Engineer: The target is a bacterial nuclear transport factor 2 family protein.

Target sequence: MTPEEQLIQRYFEAFNRHDIEGVMACFHDHPLIVDSEGRRFEGREEVRRHYETSFALFPDGRCDLRLLTGHDGHGVAESLFHGTRPREGKVVEALGAEVVEVVNDKIKEIRDYHRPAPAKAA

Starting minibinder: MKKFKIEIKEMDLLKDGSIDYIRVRVEDKSNPDAYADWVVLIEEKKYLLYYESNASKDEVEEMLKEVEEFVEELLEKQNQ

The predicted pose of the binder on its target:
Amino acid sequence: MTPEEQLIQRYFEAFNRHDIEGVMACFHDHPLIVDSEGRRFEGREEVRRHYETSFALFPDGRCDLRLLTGHDGHGVAESLFHGTRPREGKVVEALGAEVVEVVNDKIKEIRDYHRPAPAKAA
Amino acid sequence: MKKFKIEIKEMDLLKDGSIDYIRVRVEDKSNPDAYADWVVLIEEKKYLLYYESNASKDEVEEMLKEVEEFVEELLEKQNQ
Repeated sequence: MTPEEQLIQRYFEAFNRHDIEGVMACFHDHPLIVDSEGRRFEGREEVRRHYETSFALFPDGRCDLRLLTGHDGHGVAESLFHGTRPREGKVVEALGAEVVEVVNDKIKEIRDYHRPAPAKAA
Repeated sequence: MKKFKIEIKEMDLLKDGSIDYIRVRVEDKSNPDAYADWVVLIEEKKYLLYYESNASKDEVEEMLKEVEEFVEELLEKQNQ
């Protein structure tokens, strides 16, 4: 397992624990996330809010890592997000991939390509 | 004249038609490059700053108050 793959795996493990400090520890001082709608979350404050919103929306949210490859400062991770909204137990699933740029053993950029999942009956 | 423009960007409804959560964009009318998105979890009563661009911290606090008013009005219309 390459250093890039180890870093990305730690990032997913922290995400799945809803460990915001563990997630942020994987990020560079000047990170960028570009989501599947093209929104740019620049800097540690915006990146933190991105994950805090996910944890608030889906208290049971998890990403099941399916494929991970990384080398030479780059990584690609395919994952399936699972989460439910508490009131009605409405299930949200999103299969997709994240392209990760790694600088100085930290995540500098994520480009997220999770696709809309077909609706599932709750 | 109101200082801010508010637009609904996303709304998710429960089976009974009530709002589960909403994402709104608040834009400064005099400076459209200054805006913020808020995610509001209705039952949880949580107002989460989701995204911001070119808005100062003070302006973001003003925007939050406008979002709170907007949501109150929206919920009142659902109840008549």

Analyst: Every structure and binding effect here is computed rather than measured.

Engineer: The first trial gives the binder arginine in place of Leu14, phenylalanine in place of Leu41 and proline in place of Leu49. Is predicted binding unchanged?

Analyst: No, it falls sharply, with no reliable placement on the target. These leucines normally touch the target's Arg87/Glu88, Ala56/Leu57 and Arg49, respectively. Proline could disrupt its strand, but the three effects are inseparable. The starting design remains the template, our best so far.

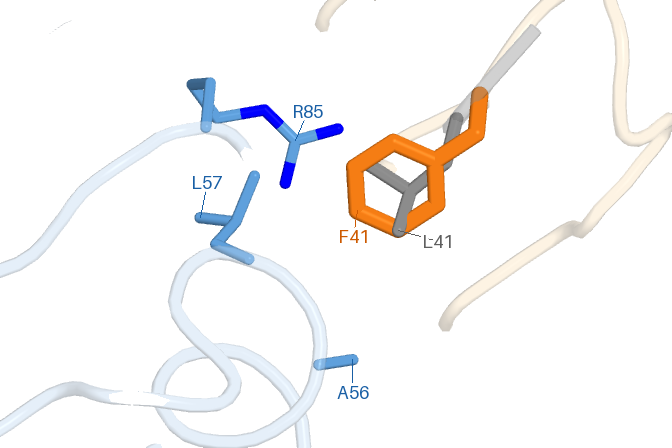
Phenylalanine in place of Leu41 near target Ala56, Leu57 and Arg85, with the old side chain gray, the new orange and target residues blue. Dashes in these pictures mark polar contacts in a single prediction; the discussion ignores those that don't recur across predictions.

Engineer: Would alanine in place of Val39, isoleucine in place of Glu44 and phenylalanine in place of Leu49 be preferred?

Analyst: No, the template is predicted to bind far better. The variant has no convincing pose. Shrinking Val39 may weaken packing on target Thr53, and isoleucine cannot reproduce Glu44's salt bridge to target Arg85.

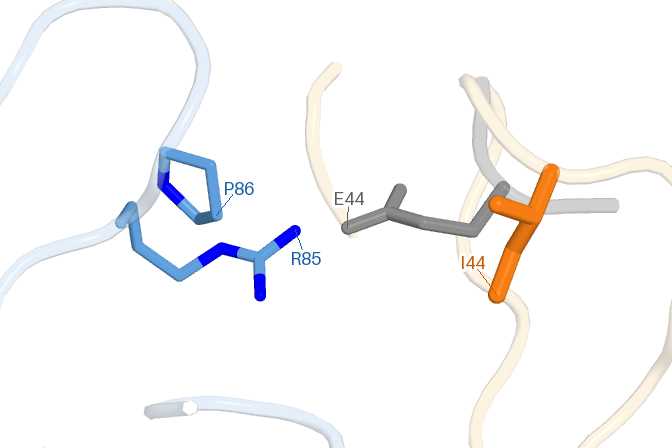
Isoleucine in place of Glu44, overlaid on the template's pose, near target Arg85 and Pro86.

Engineer: Should glutamate in place of Tyr21 and lysine in place of Leu48 increase affinity?

Analyst: No, a large decrease is expected, and docking becomes uncertain. Tyr21 rests on target Leu57 and Arg85, and Leu48 on target Thr53. Charges may be costly to bury there.

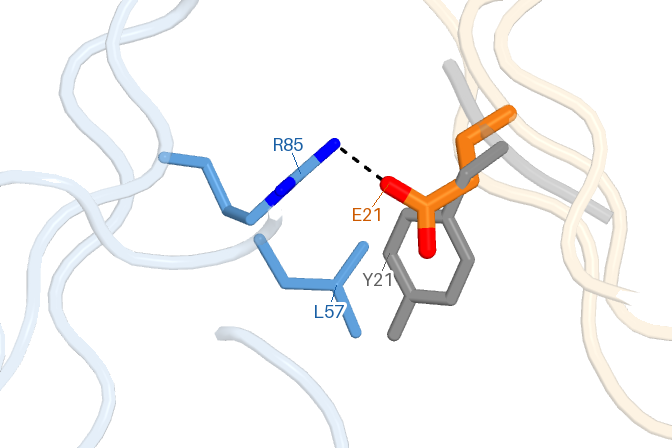
Glutamate in place of Tyr21 near target Leu57 and Arg85.

Engineer: How would you classify the effect of phenylalanine in place of Leu14?

Analyst: Essentially unchanged predicted binding. Either side chain in this loop lies against target Arg87 and Glu88. The binder's Asp16 and Ser18 gain polar contacts with Arg87, without evident benefit, so leucine stays.

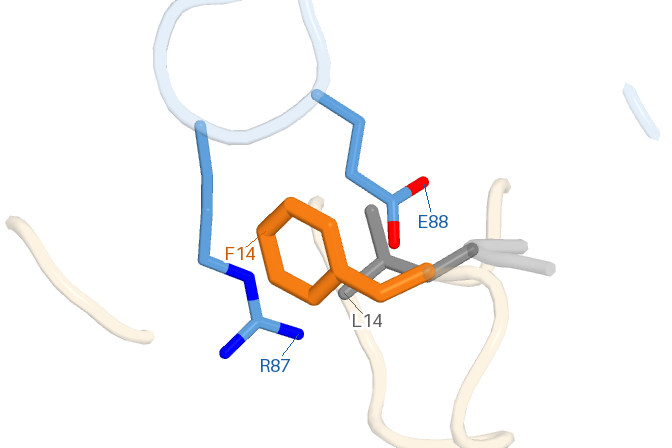
Phenylalanine in place of Leu14 near target Arg87 and Glu88.

Engineer: Does asparagine in place of Glu52 gain or lose affinity?

Analyst: Neither, by prediction, so the template stands. Glu52 pairs with target Arg49 but sits near the target's acidic Glu45 and Glu46. Asparagine only grazes Glu46, so lost attraction and relieved repulsion may cancel.

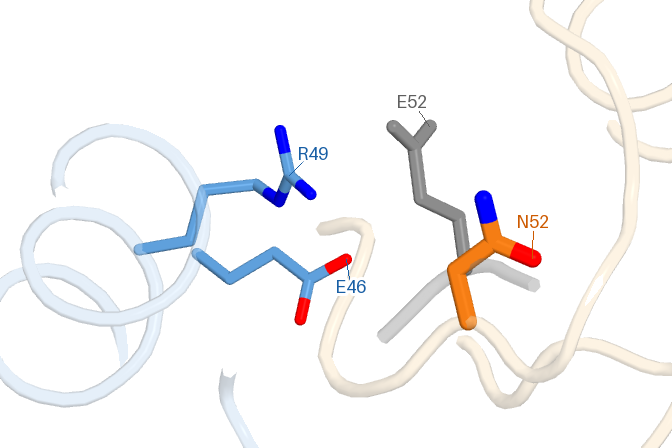
Asparagine in place of Glu52 near target Glu46 and Arg49.

Engineer: Do phenylalanine in place of Leu13, aspartate in place of Glu44 and lysine in place of Leu49 improve recognition?

Analyst: No, predicted recognition is far worse, without a dependable pose. In the template, Leu13's backbone hydrogen-bonds to target Lys90. Aspartate might fall short of target Arg85, and lysine might repel target Arg49, but no single cause is established.

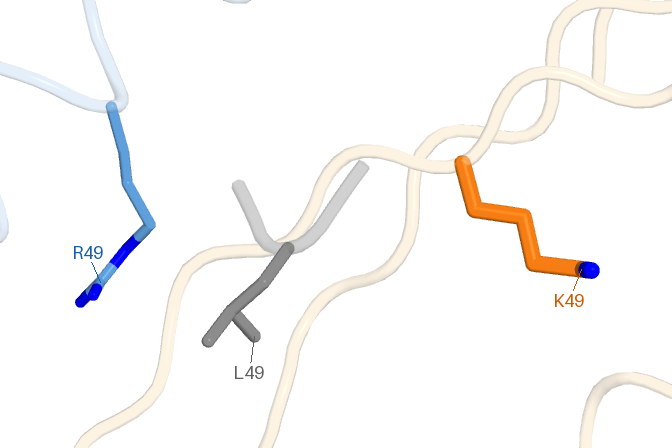
Lysine in place of Leu49, overlaid on the template's pose, near target Arg49.

Engineer: Does asparagine in place of Tyr51 leave binding unchanged?

Analyst: Yes, roughly, in the model. It keeps the hydrogen bond to the target's Arg40 backbone and the contact with Phe41, losing only packing on Arg40. The ring seems dispensable, though the template retains it.

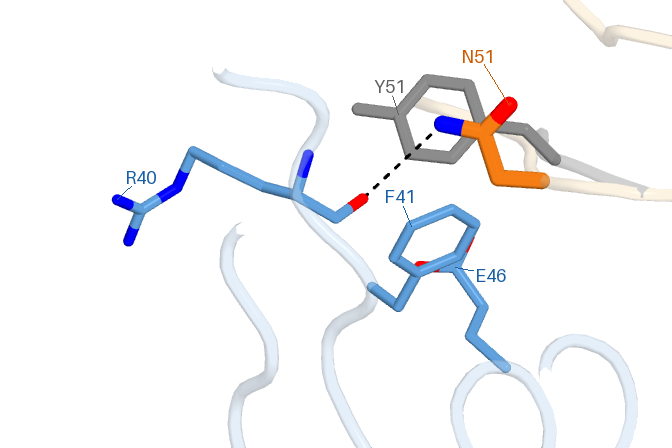
Asparagine in place of Tyr51 near target Arg40, Phe41 and Glu46.

Engineer: Would lysine in place of Arg23, histidine in place of Val39 and threonine in place of Glu43 beat the template?

Analyst: No, predicted binding is far weaker, and no pose is trustworthy. Lysine preserves a positive charge that sits near target Arg39, histidine may crowd target Thr53, and threonine cannot form Glu43's salt bridge with target Arg87.

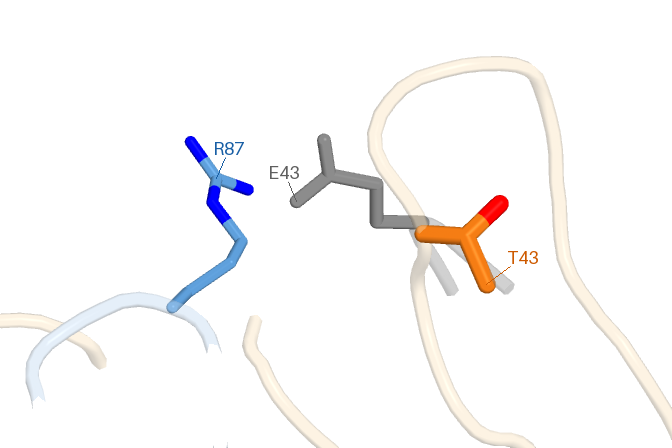
Threonine in place of Glu43, overlaid on the template's pose, near target Arg87.

Engineer: Is higher affinity expected from glutamate in place of Leu14, serine in place of Asp16 and phenylalanine in place of Leu48?

Analyst: No, much lower affinity is expected, with the placement unresolved. Asp16 only brushes target Glu88. Glutamate could repel that residue, and phenylalanine might fit poorly against target Thr53.

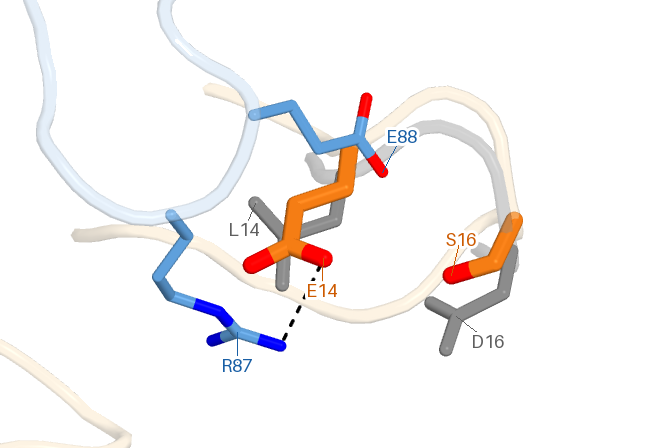
Glutamate in place of Leu14 and serine in place of Asp16 near target Arg87 and Glu88.

Engineer: Classify the effect of isoleucine in place of Leu41.

Analyst: Predicted binding increases, making this the template. Isoleucine still packs on target Ala56 and Leu57, and the binder's Val39 now reaches Leu57 too. Its branched shape suits a strand and may tighten this hydrophobic cluster. The gain comes despite losing Glu44's salt bridge to target Arg85.

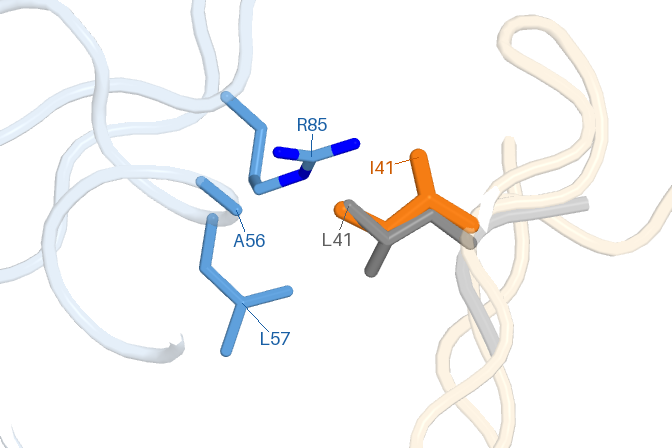
Isoleucine in place of Leu41 near target Ala56, Leu57 and Arg85.

Engineer: Is affinity gained or lost with valine in place of Leu13, isoleucine in place of Glu43 and asparagine in place of Glu52?

Analyst: The model predicts a loss, so the template holds. Val13 loses the backbone bond to target Lys90, and Ile43 loses contact with target Arg87. The binder shifts: Asn52 reaches the target's Arg40 backbone and Phe41, while Tyr50 and Tyr51 leave Phe41. The new contacts apparently fail to compensate.

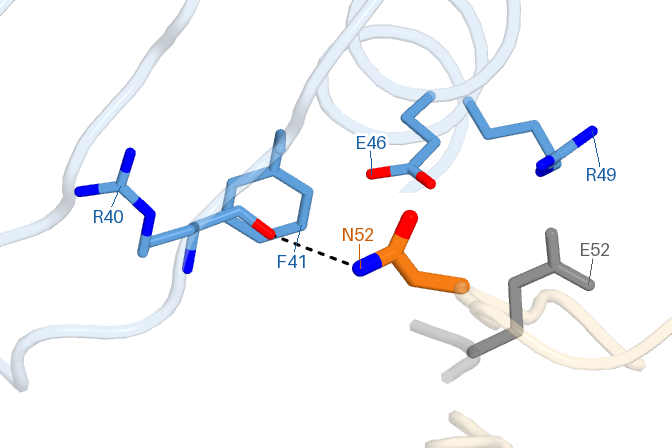
Asparagine in place of Glu52 near target Arg40, Phe41, Glu46 and Arg49.

Engineer: Do glutamate in place of Arg23 and asparagine in place of Glu52 improve recognition?

Analyst: Yes, predicted recognition improves greatly, and both enter the template. At position 23, repulsion from target Arg39 becomes a salt bridge. The binder's Lys9 also pairs with target Glu37, although Lys9 and Arg25 now sit near Arg39. Asn52 hardly touches target Glu46 and Arg49 and made little difference alone earlier. That points toward the charge reversal, though this trial does not isolate it.

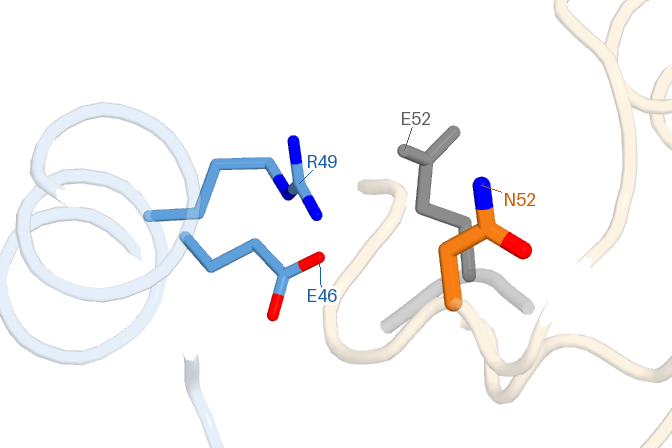
Asparagine in place of Glu52 near target Glu46 and Arg49.

Engineer: Is binding unchanged by glutamate in place of Leu14 and lysine in place of Asn52?

Analyst: No, predicted binding drops, and neither is kept. Glu14 and Asp16 gain salt bridges to target Arg87, but both approach the negative Glu88. Lys52 just skims target Arg49, also a like charge. Repulsion at either site could outweigh the gains.

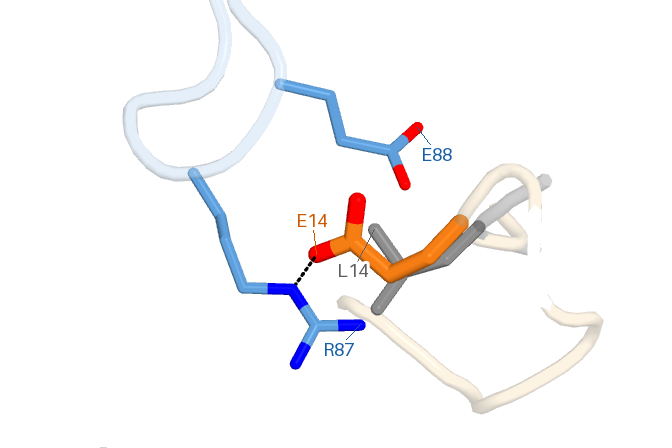
Glutamate in place of Leu14 near target Arg87 and Glu88.

Engineer: Would asparagine in place of Asp37 be preferred over the template?

Analyst: No, the template binds far better in the prediction. Asp37 forms a salt bridge with target Arg39, whereas asparagine makes no lasting contact, and Lys9's bridge to target Glu37 also disappears. The side chains are similar in size, so the charge probably matters.

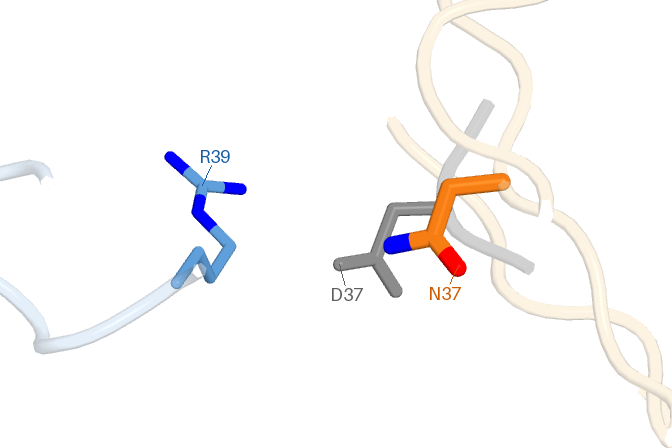
Asparagine in place of Asp37 near target Arg39.

Engineer: Should glutamate in place of Tyr21, on its own, raise affinity?

Analyst: No, a steep decrease is expected. Glutamate still touches target Leu57 but gives up the packing on Arg85 without forming a salt bridge. The binder's Asp12 also loses its bridge to target Lys90. This site seems to favor a broad ring over a complementary charge.

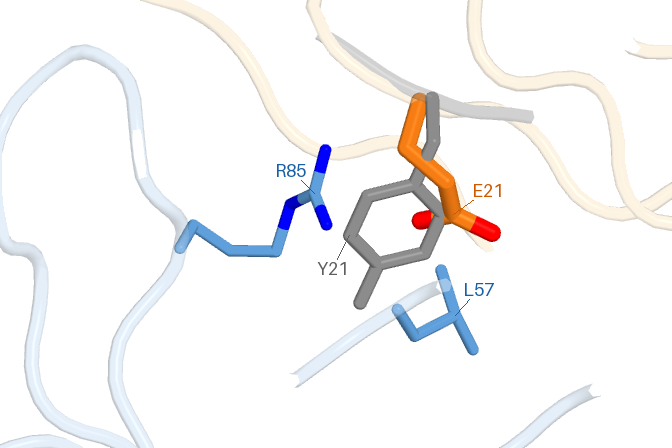
Glutamate in place of Tyr21 near target Leu57 and Arg85.

Engineer: Classify tryptophan in place of Tyr21, valine in place of Ile42 and phenylalanine in place of Tyr51, taken together.

Analyst: Predicted binding increases, and all three join the template. Trp21 still packs on target Leu57 and Arg85, and Phe51 on target Arg39, Arg40 and Phe41. Position 42 makes no steady contact either way. Tryptophan may cover more surface, but the contacts do not explain the gain or single out a substitution.

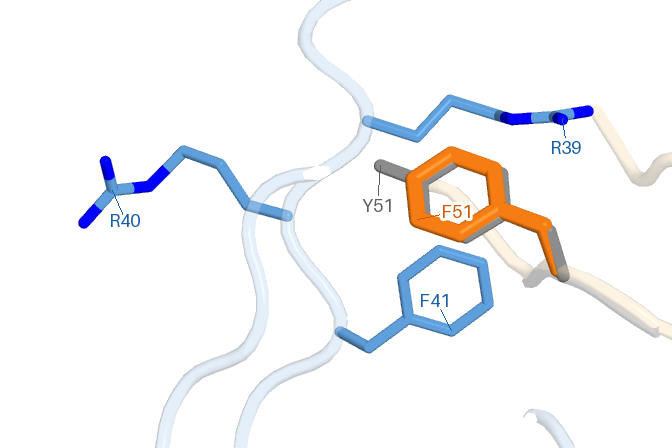
Phenylalanine in place of Tyr51 near target Arg39, Arg40 and Phe41.

Engineer: Do tyrosine in place of Leu14, glutamine in place of Glu23 and tyrosine in place of Asp37 gain or lose affinity?

Analyst: They lose predicted affinity and are dropped. Tyr14 keeps the packing on target Arg87 and Glu88. The two salt bridges to target Arg39 become a hydrogen bond from Gln23 and packing from Tyr37, and Lys9 loses target Glu37. Neutral partners plausibly replace the acids only in part.

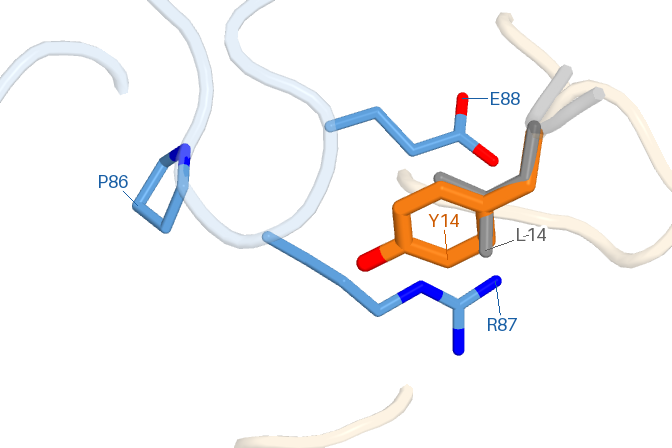
Tyrosine in place of Leu14 near target Pro86, Arg87 and Glu88.

Engineer: Does tryptophan in place of Ile41 improve recognition?

Analyst: No, predicted recognition worsens sharply. Tryptophan still touches target Ala56 and Leu57, but the binder's Val39, Asp20 and Lys15 lose contacts with target Thr53, Arg85 and Glu88, respectively. Its bulk probably props the surfaces apart, so isoleucine stays.

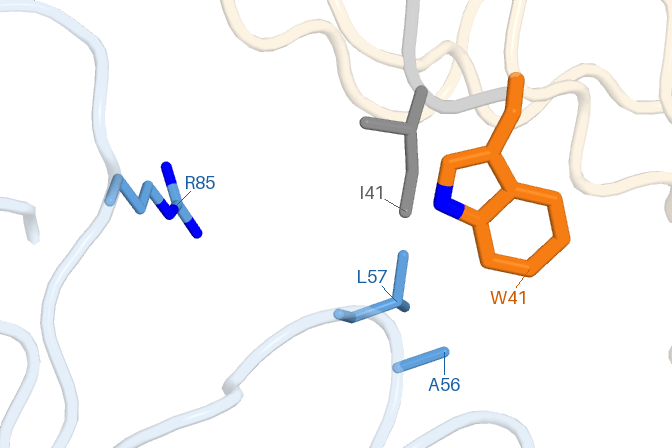
Tryptophan in place of Ile41 near target Ala56, Leu57 and Arg85.

Engineer: Which design is best overall?

Analyst: The template carrying Trp21, Glu23, Ile41, Val42, Phe51 and Asn52. It has a confidently modelled interface and is predicted to bind far better than the start.

Final sequence: MKKFKIEIKEMDLLKDGSIDWIEVRVEDKSNPDAYADWVVIVEEKKYLLYFNSNASKDEVEEMLKEVEEFVEELLEKQNQ

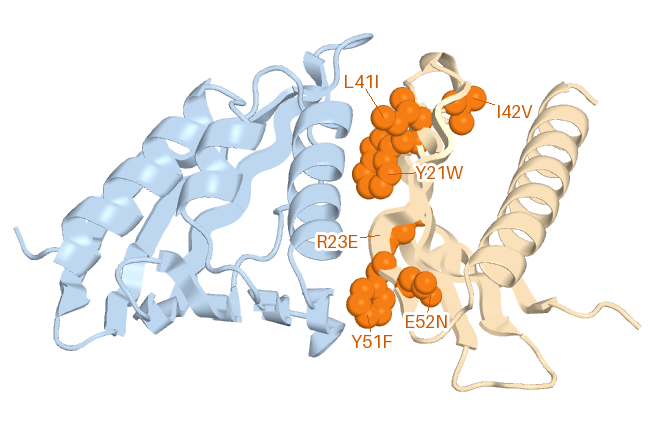
The final complex, with the target pale blue, the binder pale orange and side chains that differ from the start as orange spheres.

Engineer: What does this target want from a binder?

Analyst: The predictions favor acids at binder positions 23 and 37, both facing target Arg39. They favor compact hydrophobic residues, Val39 and Ile41, against the target helix bearing Thr53, Ala56 and Leu57, and an aromatic ring at 21 across target Leu57 and Arg85.

The binder's Leu48, Leu49, Tyr50 and Phe51 pack along that helix and the target's Arg39–Phe41 strand. Asp20 and Glu43 pair with target Arg85 and Arg87, while the backbones of Leu13 and Lys15 bond to target Lys90 and Glu88. Positions 14, 51 and 52 tolerate some variation.

The predictions argue against neutralizing Asp37, putting an acid at 21 or placing a bulky ring at 41. Less certainly, they also disfavor a positive charge at 23 and an acid at 14.